Fitting a minibinder to a mixed surface on RuvA

How does a small protein hold on to a surface that is partly oily and partly charged? Hydrocarbon side chains favor burial, while charged groups give up their water at a cost unless a suitable partner replaces it. That was the problem posed by this site on Mesoplasma RuvA, a subunit of the Holliday junction branch migration complex. Every structure and binding outcome here came from a prediction model, and none was measured.

The target sequence: MKDYLVCDINSKDDNYLYVEYQNKGEYFSYLTKDNFKNEKNIKLFIVDHNTEFENVEIVFRSRDERNLFKELVKIKTVGLKTSFYLLNNFSFEEFIKMIEEYDIEKLAKLKGIGNYTAKLIIEELQKHFFKNKITQKKEKIITSLVKLGFSYKTIMKNIANVDNLLSVDEITKIVMEQISYE

The starting binder: DFDEFEEEVARFLRANEDSKDKNLKRLIRRVQRLFREARDDDDDDDDEEEIRILIIIMRFFASELEKADAA

Predicted complex (target, then binder):
Amino acid sequence: MKDYLVCDINSKDDNYLYVEYQNKGEYFSYLTKDNFKNEKNIKLFIVDHNTEFENVEIVFRSRDERNLFKELVKIKTVGLKTSFYLLNNFSFEEFIKMIEEYDIEKLAKLKGIGNYTAKLIIEELQKHFFKNKITQKKEKIITSLVKLGFSYKTIMKNIANVDNLLSVDEITKIVMEQISYE
Amino acid sequence: DFDEFEEEVARFLRANEDSKDKNLKRLIRRVQRLFREARDDDDDDDDEEEIRILIIIMRFFASELEKADAA
């Protein structure tokens, strides 16, 4: 797998960055927020994104953004277009902070994302970046509490680290006790 | 075992019918709706597990009311 390449920027349009690499002209998809200029000898981090419908090579200024992109496109309901939208609207640090803090409201306000996709993004990336797996047992408790008017963020703060081996009854009791102290 | 839960739920509803707590009001409405749906008799394992979760939450509120009355 290619991690990065070192190249010169020749030009860009709205869709592609055109570079010279090893005496060859190559082109890549890129995040428009990066606002590339005629830069020499720069390091760009690569993803080959190959699906049944899309075959694109993408470059990023940072390894962290490249790796975040790779995780985003694995999420159900999140494809290339949505991933680019998210990465163009948030720095890596802003995005990870939203995941760390379970900030579903900030994500769900983005056009085309909504509560369901925002919830999936938070939960999959919590598992990936913070090692917090939300089991089906916990999902049922979360859903029930949201229906009763408790905030998703408050619920997640108090359920994520609870022992997954506990019963539904025990987990529910712990979460209710914790929420009442906040 | 819905019969055991029905008695407990009935006591809880009577004790709390005039509550002003928004979460408790939502709990009451949700429990009432689920017991109506259970009588309509298309049991889903998800409904039973939700009822168990709601009963635990109900018991939490009942315990908190007892603490408040004792003070």

The binder had 71 residues, and every residue numbered higher than that belongs to the target. The site was mostly helical, mixing nonpolar I141, L145, L148, V168 and M176 with charged K137, K140, K147 and D169, while adjoining loops supplied the rings of F150 and Y181. The binder met it mainly with its second and third helices. Each step mutated the best design so far, which we'll call the reference, and was compared with it.

The first step was R26Y/L54V. On the second helix, R26 had rested against L148 and G149, and L54 had reached L148 from the third. The mutant was predicted to bind much worse, and the model found no reliable placement for it. Both mutations altered the cover over L148, so a poorer fit there was plausible, though neither could be singled out.

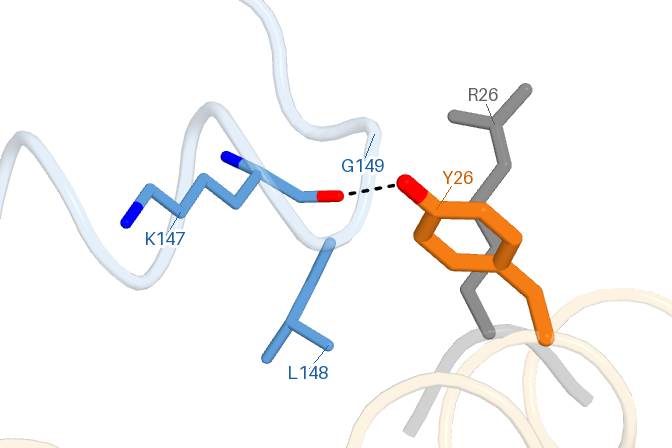
R26Y beside target K147, L148 and G149, with the old side chain in gray, the new one in orange and the target's residues in blue. Dashes in these pictures mark polar contacts in a single prediction; only those that persist from model to model count as bonds in the text.

Next came N23Y/F60T. N23 had hydrogen-bonded to the backbone of L148 and touched F150, while F60 lay across M176, E177 and S180. These mutations were expected to reduce affinity, and left the binding geometry uncertain. Tyrosine probably could not reproduce the short amide's hydrogen bond, and threonine offered far less surface than a phenyl ring.

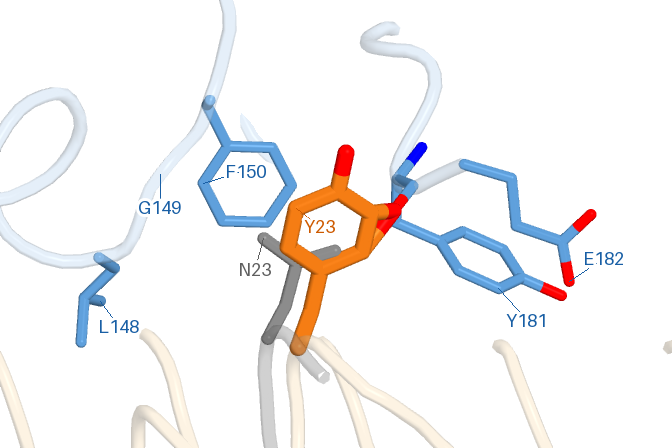
N23Y with target L148, G149, F150, Y181 and E182.

Step three, E50A/R52K, changed charged residues on the third helix. E50 had only grazed S144 and K147, and R52 had formed a salt bridge with D169. By the model, this design was far less likely to bind, and no dependable complex emerged. Lysine kept the charge but lacked arginine's reach and forked hydrogen-bonding group, while alanine removed an acid near K147. Either might have mattered.

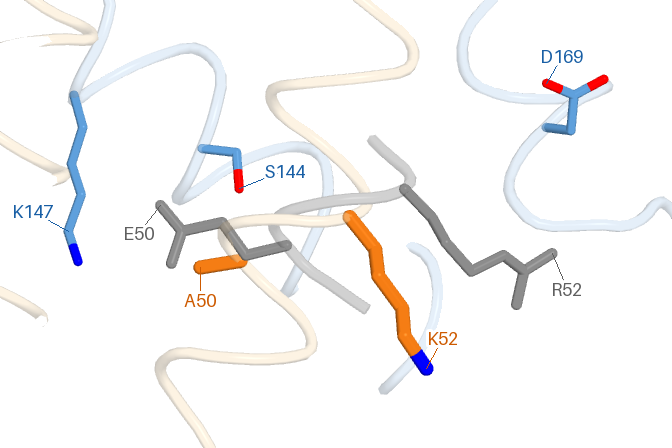
E50A and R52K with target S144, K147 and D169.

In step four, E50T/F60M, the lightly touching E50 was replaced together with F60, the ring over M176, E177 and S180. Predicted binding was worse, again without a settled arrangement. Methionine is hydrophobic but flexible, and may have been a poor substitute for a flat ring, although the lost acid could also have contributed.

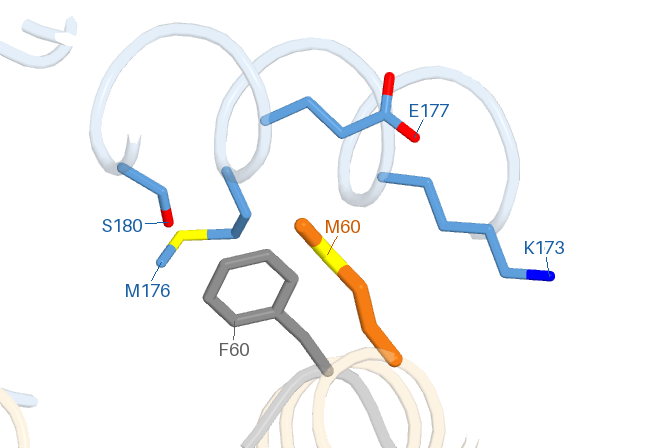
F60M with target K173, M176, E177 and S180.

Step five was A38V/I53T. A38, on the second helix, had no lasting contact with the target, whereas I53 nestled among K140, I141 and V168. A large reduction in affinity was expected, and the model could not place the binder with any certainty. Threonine put a hydroxyl where hydrocarbon had met hydrocarbon, which made it the likelier cause, though valine might have disturbed the binder's own fold.

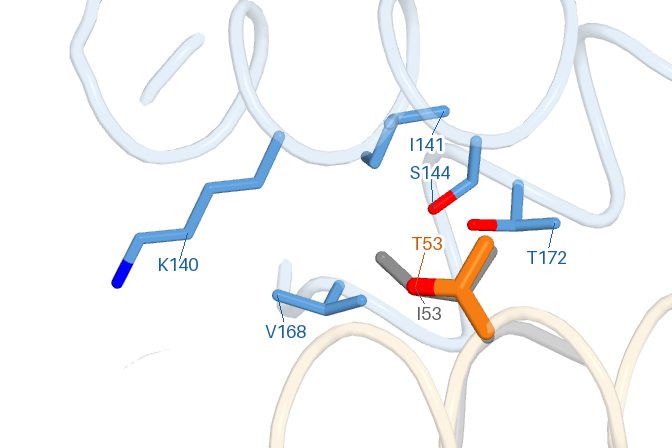
I53T with target K140, I141, S144, V168 and T172.

Step six, V31A/L34H, changed two residues of the second helix, neither in regular contact with the target. The design was predicted to bind better and became the reference. A31 now touched L148, and H34 lay against K147, hydrogen-bonding to its backbone. Elsewhere, R30 gained a hydrogen bond to the L148 backbone and F61 reached F150, while N23 left F150 and R26 left L148 and G149.

The helix seemed to have settled differently. Perhaps the small alanine allowed a closer approach, while histidine supplied a polar partner for exposed backbone, which leucine could not do. Because they arrived together, the credit stayed with the pair.

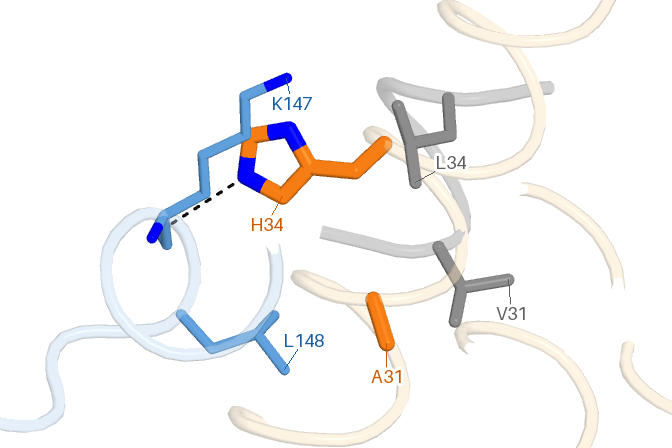
L34H and V31A with target K147 and L148, the old binder superimposed on the new pose.

On that new reference, step seven tried E49Y/L54M. E49, at the start of the third helix, had formed a salt bridge with K140 and leaned on K140 and V168. L54 by now only brushed S144. The model rated binding much less likely and gave no trustworthy complex. The lost salt bridge or a poor fit of methionine within the binder could have been responsible, and this step could not distinguish them.

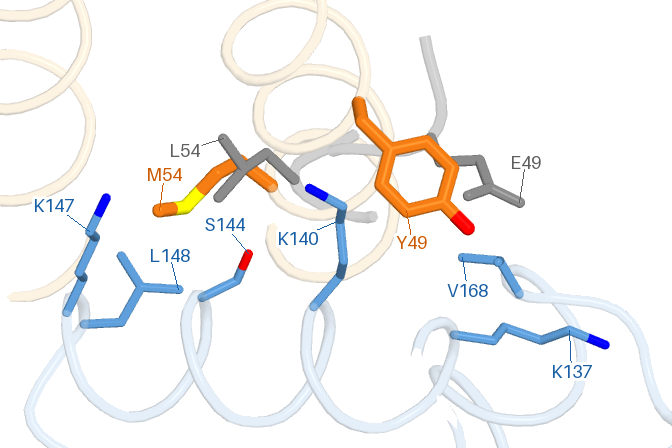
E49Y and L54M with target K137, K140, S144, K147, L148 and V168.

Step eight combined E50A/I53T. In this reference E50 formed a salt bridge with K147, and I53 still sat among K140, I141 and V168. The combination was expected to reduce affinity sharply, and its position on the target was unresolved. It removed a charge pair and made a nonpolar contact polar. Each mutation had appeared in an earlier unfavorable pair, which cast suspicion on both without isolating either.

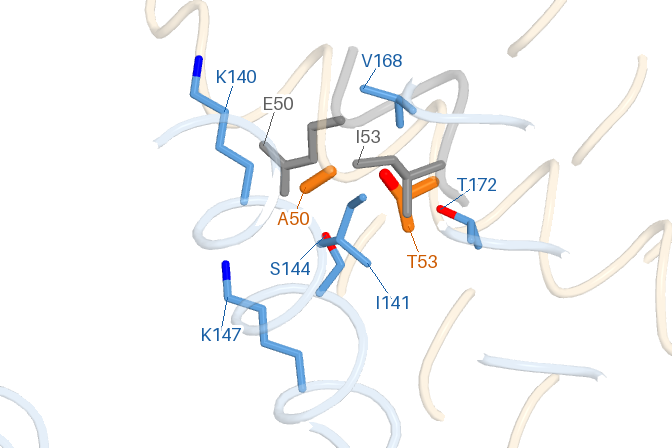
I53T and E50A with target K140, I141, S144, K147, V168 and T172.

Step nine, I56N/F60I, moved along the third helix, where I56 had touched D169 and T172, and F60 had covered M176 and E177. This design was predicted to bind worse. N56 hydrogen-bonded to D169, and I60 met T172, K173 and M176. N23 and F61 also reached Y181, and L54 reached L148, but A31 lost L148 and I53 lost I141. The new interactions apparently did not repay the disturbed nonpolar fit, a reminder that an added hydrogen bond need not help overall.

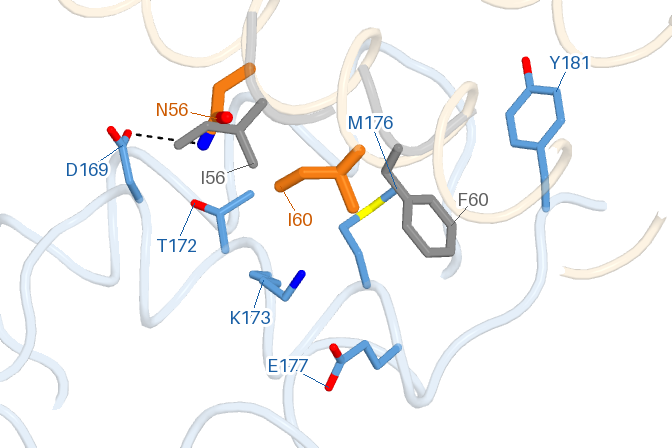
F60I and I56N with target D169, T172, K173, M176, E177 and Y181.

Step ten was F12I/E49Y. F12, on the first helix, had no persistent target contact, while E49 had its salt bridge to K140 and its contact with V168. The pair was expected to enhance affinity, and it was carried forward as the reference. I12 stayed clear of the target, and Y49 spread over K137, K140 and V168. Farther away, N23 gained a hydrogen bond to the Y181 backbone, and F61 met Y181.

Lysine has a long hydrocarbon stem beneath its charge, and a ring lying along such stems may have been worth more than an exposed salt bridge. Since E49Y was also present in step seven, L54M now looked the likelier problem there. Still, an indirect benefit from F12I could not be excluded.

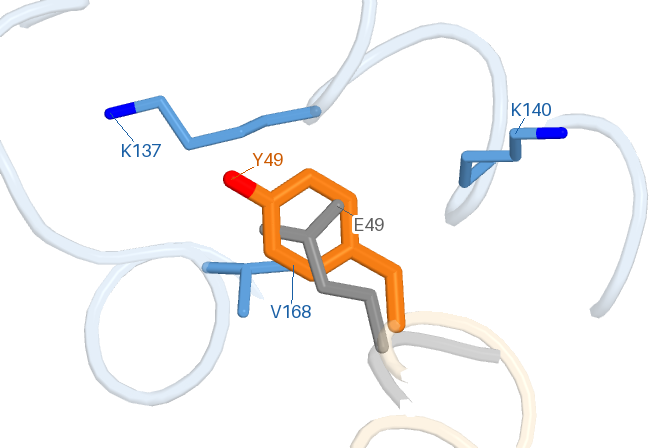
E49Y with target K137, K140 and V168.

Step eleven brought D47E/F61L. D47 sat in a binder loop without a steady target partner, and F61, on the third helix, touched F150, M176 and Y181. Binding became less likely, by the model. E47 still made no lasting contact, and L61 retained only M176. Leucine seemed too small to span the methionine and the target's aromatic rings.

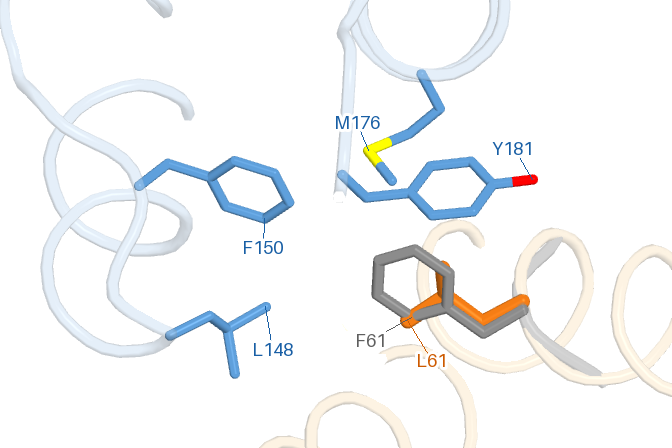
F61L with target L148, F150, M176 and Y181.

For step twelve, I56P/E64D, the outgoing I56 had lain against D169, T172 and K173, and E64 had hydrogen-bonded to Y181. The prediction was for much worse binding, with no well-defined complex. Proline lacks the backbone hydrogen that a helix needs and probably distorted this one, while the shorter aspartate may have fallen short of Y181.

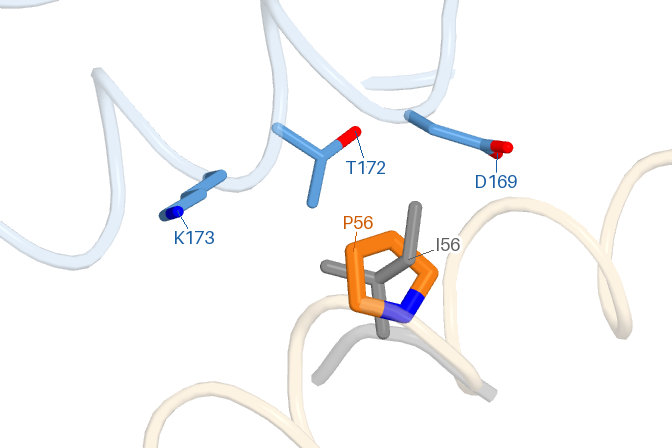
I56P with target D169, T172 and K173.

Step thirteen, D47L/Y49M, replaced the loop aspartate, which had no regular target contact, and the tyrosine covering K137, K140 and V168. Expected affinity fell steeply. L47 found no partner, and M49 kept K140 and V168 but missed K137. H34 gained a hydrogen bond and contact with S144, and L54 reached L148, yet N23, L24 and L27 all let go of Y181. Losing the ring or altering the loop may have tilted the binder, though the contacts did not fully explain so large an effect.

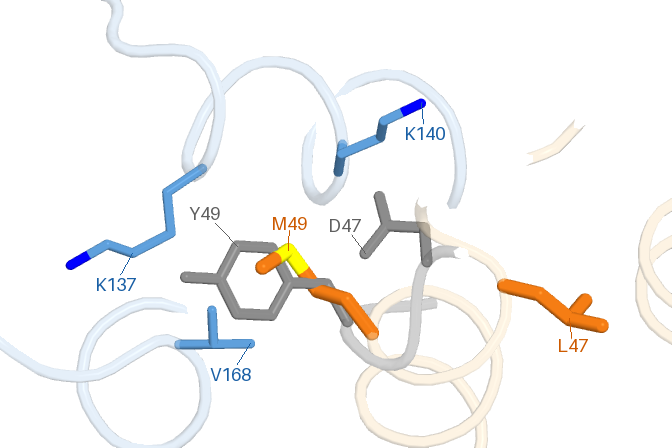
Y49M and D47L with target K137, K140 and V168.

In step fourteen, L24E/I56Y, the residues replaced were L24, which touched Y181 from the second helix, and I56, next to D169, T172 and K173. The mutant was far less likely to bind, according to the model, which reached no firm placement. Glutamate put a charge in place of a nonpolar contact, and tyrosine may have been too bulky against the target's helix.

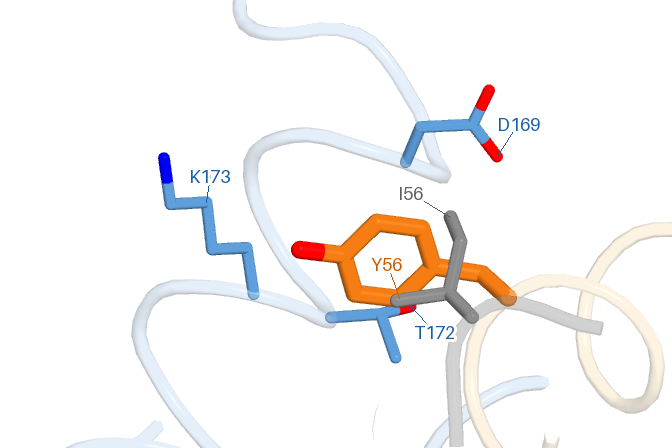
I56Y with target D169, T172 and K173.

Step fifteen was I51T/I57T. I51 had no sustained contact with the target, while I57 sat in the hydrophobic patch of L145, L148 and M176. These mutations were expected to reduce affinity greatly, and yielded no credible bound structure. A smaller, polar residue probably suited that patch badly, and T51 might also have weakened the binder's helix.

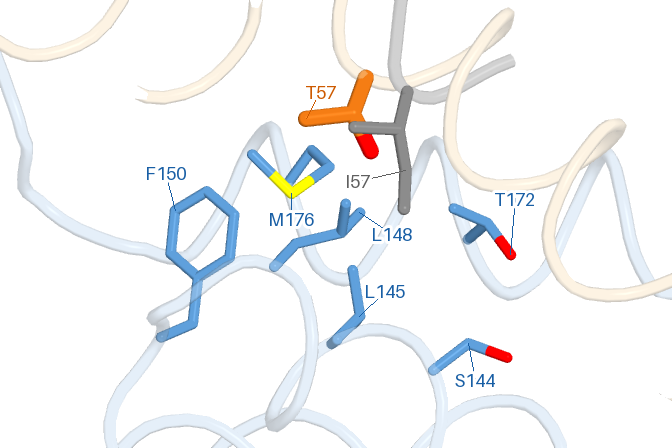
I57T with target S144, L145, L148, F150, T172 and M176.

Step sixteen tried L27V/I57F. L27 had leaned on F150 and Y181, and I57 on L145, L148 and M176. Here the binder was predicted to bind much worse, and its orientation remained undetermined. Both replacements were hydrophobic, so shape was the probable issue: phenylalanine may have overfilled its space, or valine may have failed to reach the rings.

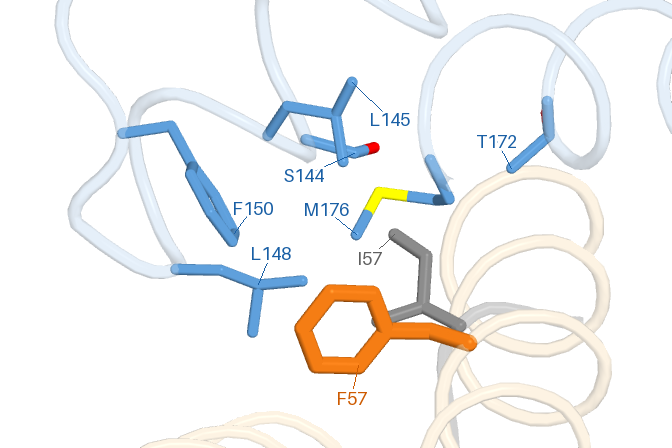
I57F with target S144, L145, L148, F150, T172 and M176.

Step seventeen, E50M/F60N, changed the salt-bridge partner of K147 and the ring resting on M176, E177 and Y181. By the model, binding was much less likely, and no convincing complex formed. Methionine could not pair with lysine's charge, and asparagine was small and polar, so both interactions were presumably compromised.

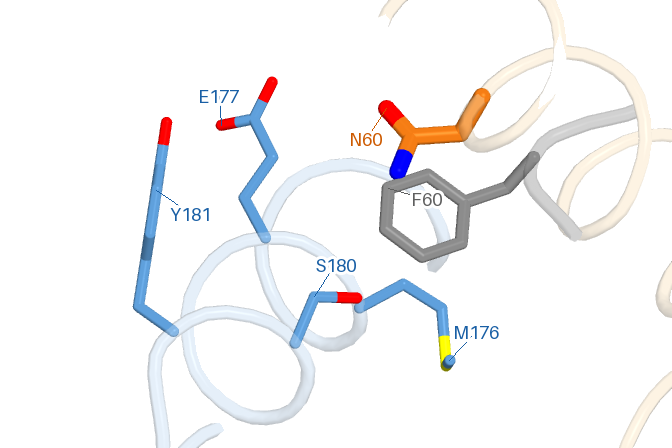
F60N with target M176, E177, S180 and Y181.

The best design overall was the one from step ten, carrying F12I/V31A/L34H/E49Y. It was predicted to bind far better than the starting binder, and its interface was modelled with confidence.

The final sequence: DFDEFEEEVARILRANEDSKDKNLKRLIRRAQRHFREARDDDDDDDDEYEIRILIIIMRFFASELEKADAA

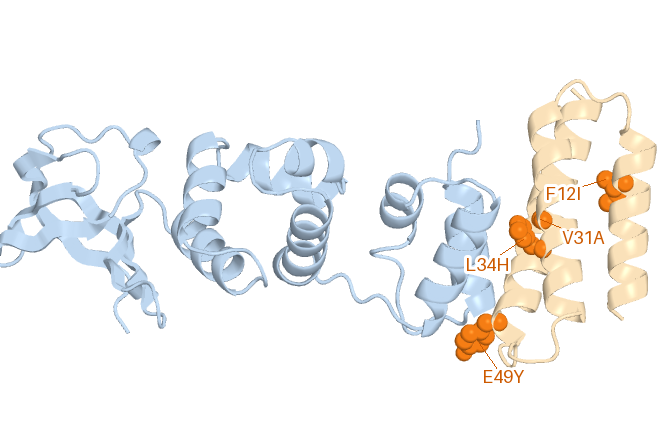
The whole final complex, with the target in pale blue, the binder in pale orange and the side chains that differ from the start as orange spheres.

So what did this target want? Bearing in mind that the mutations came in pairs, the predictions favored a closely fitted nonpolar face on the third helix. Isoleucine suited position 53 against I141 and V168, position 56 against T172, and position 57 against L145, L148 and M176. Aromatic rings were favored at either end, with Y49 along the stems of K137 and K140, F60 over M176, and F61 reaching F150 and Y181. At the margins, the best model kept E50 paired with K147, R52 with D169, and E64 hydrogen-bonded to Y181.

On the second helix, the predictions favored a small A31 against L148 together with a hydrogen-bonding H34 at the K147 backbone. L24 and L27 covered the target's aromatic loop residues, while N23 and R30 bonded to its backbone.

They disfavored designs that made the isoleucine face polar or bulkier, put proline in the third helix, replaced the phenylalanine rings, removed the acid at position 50, or changed L54. Above all, the predictions favored side chains matched to the site in shape as well as in chemistry.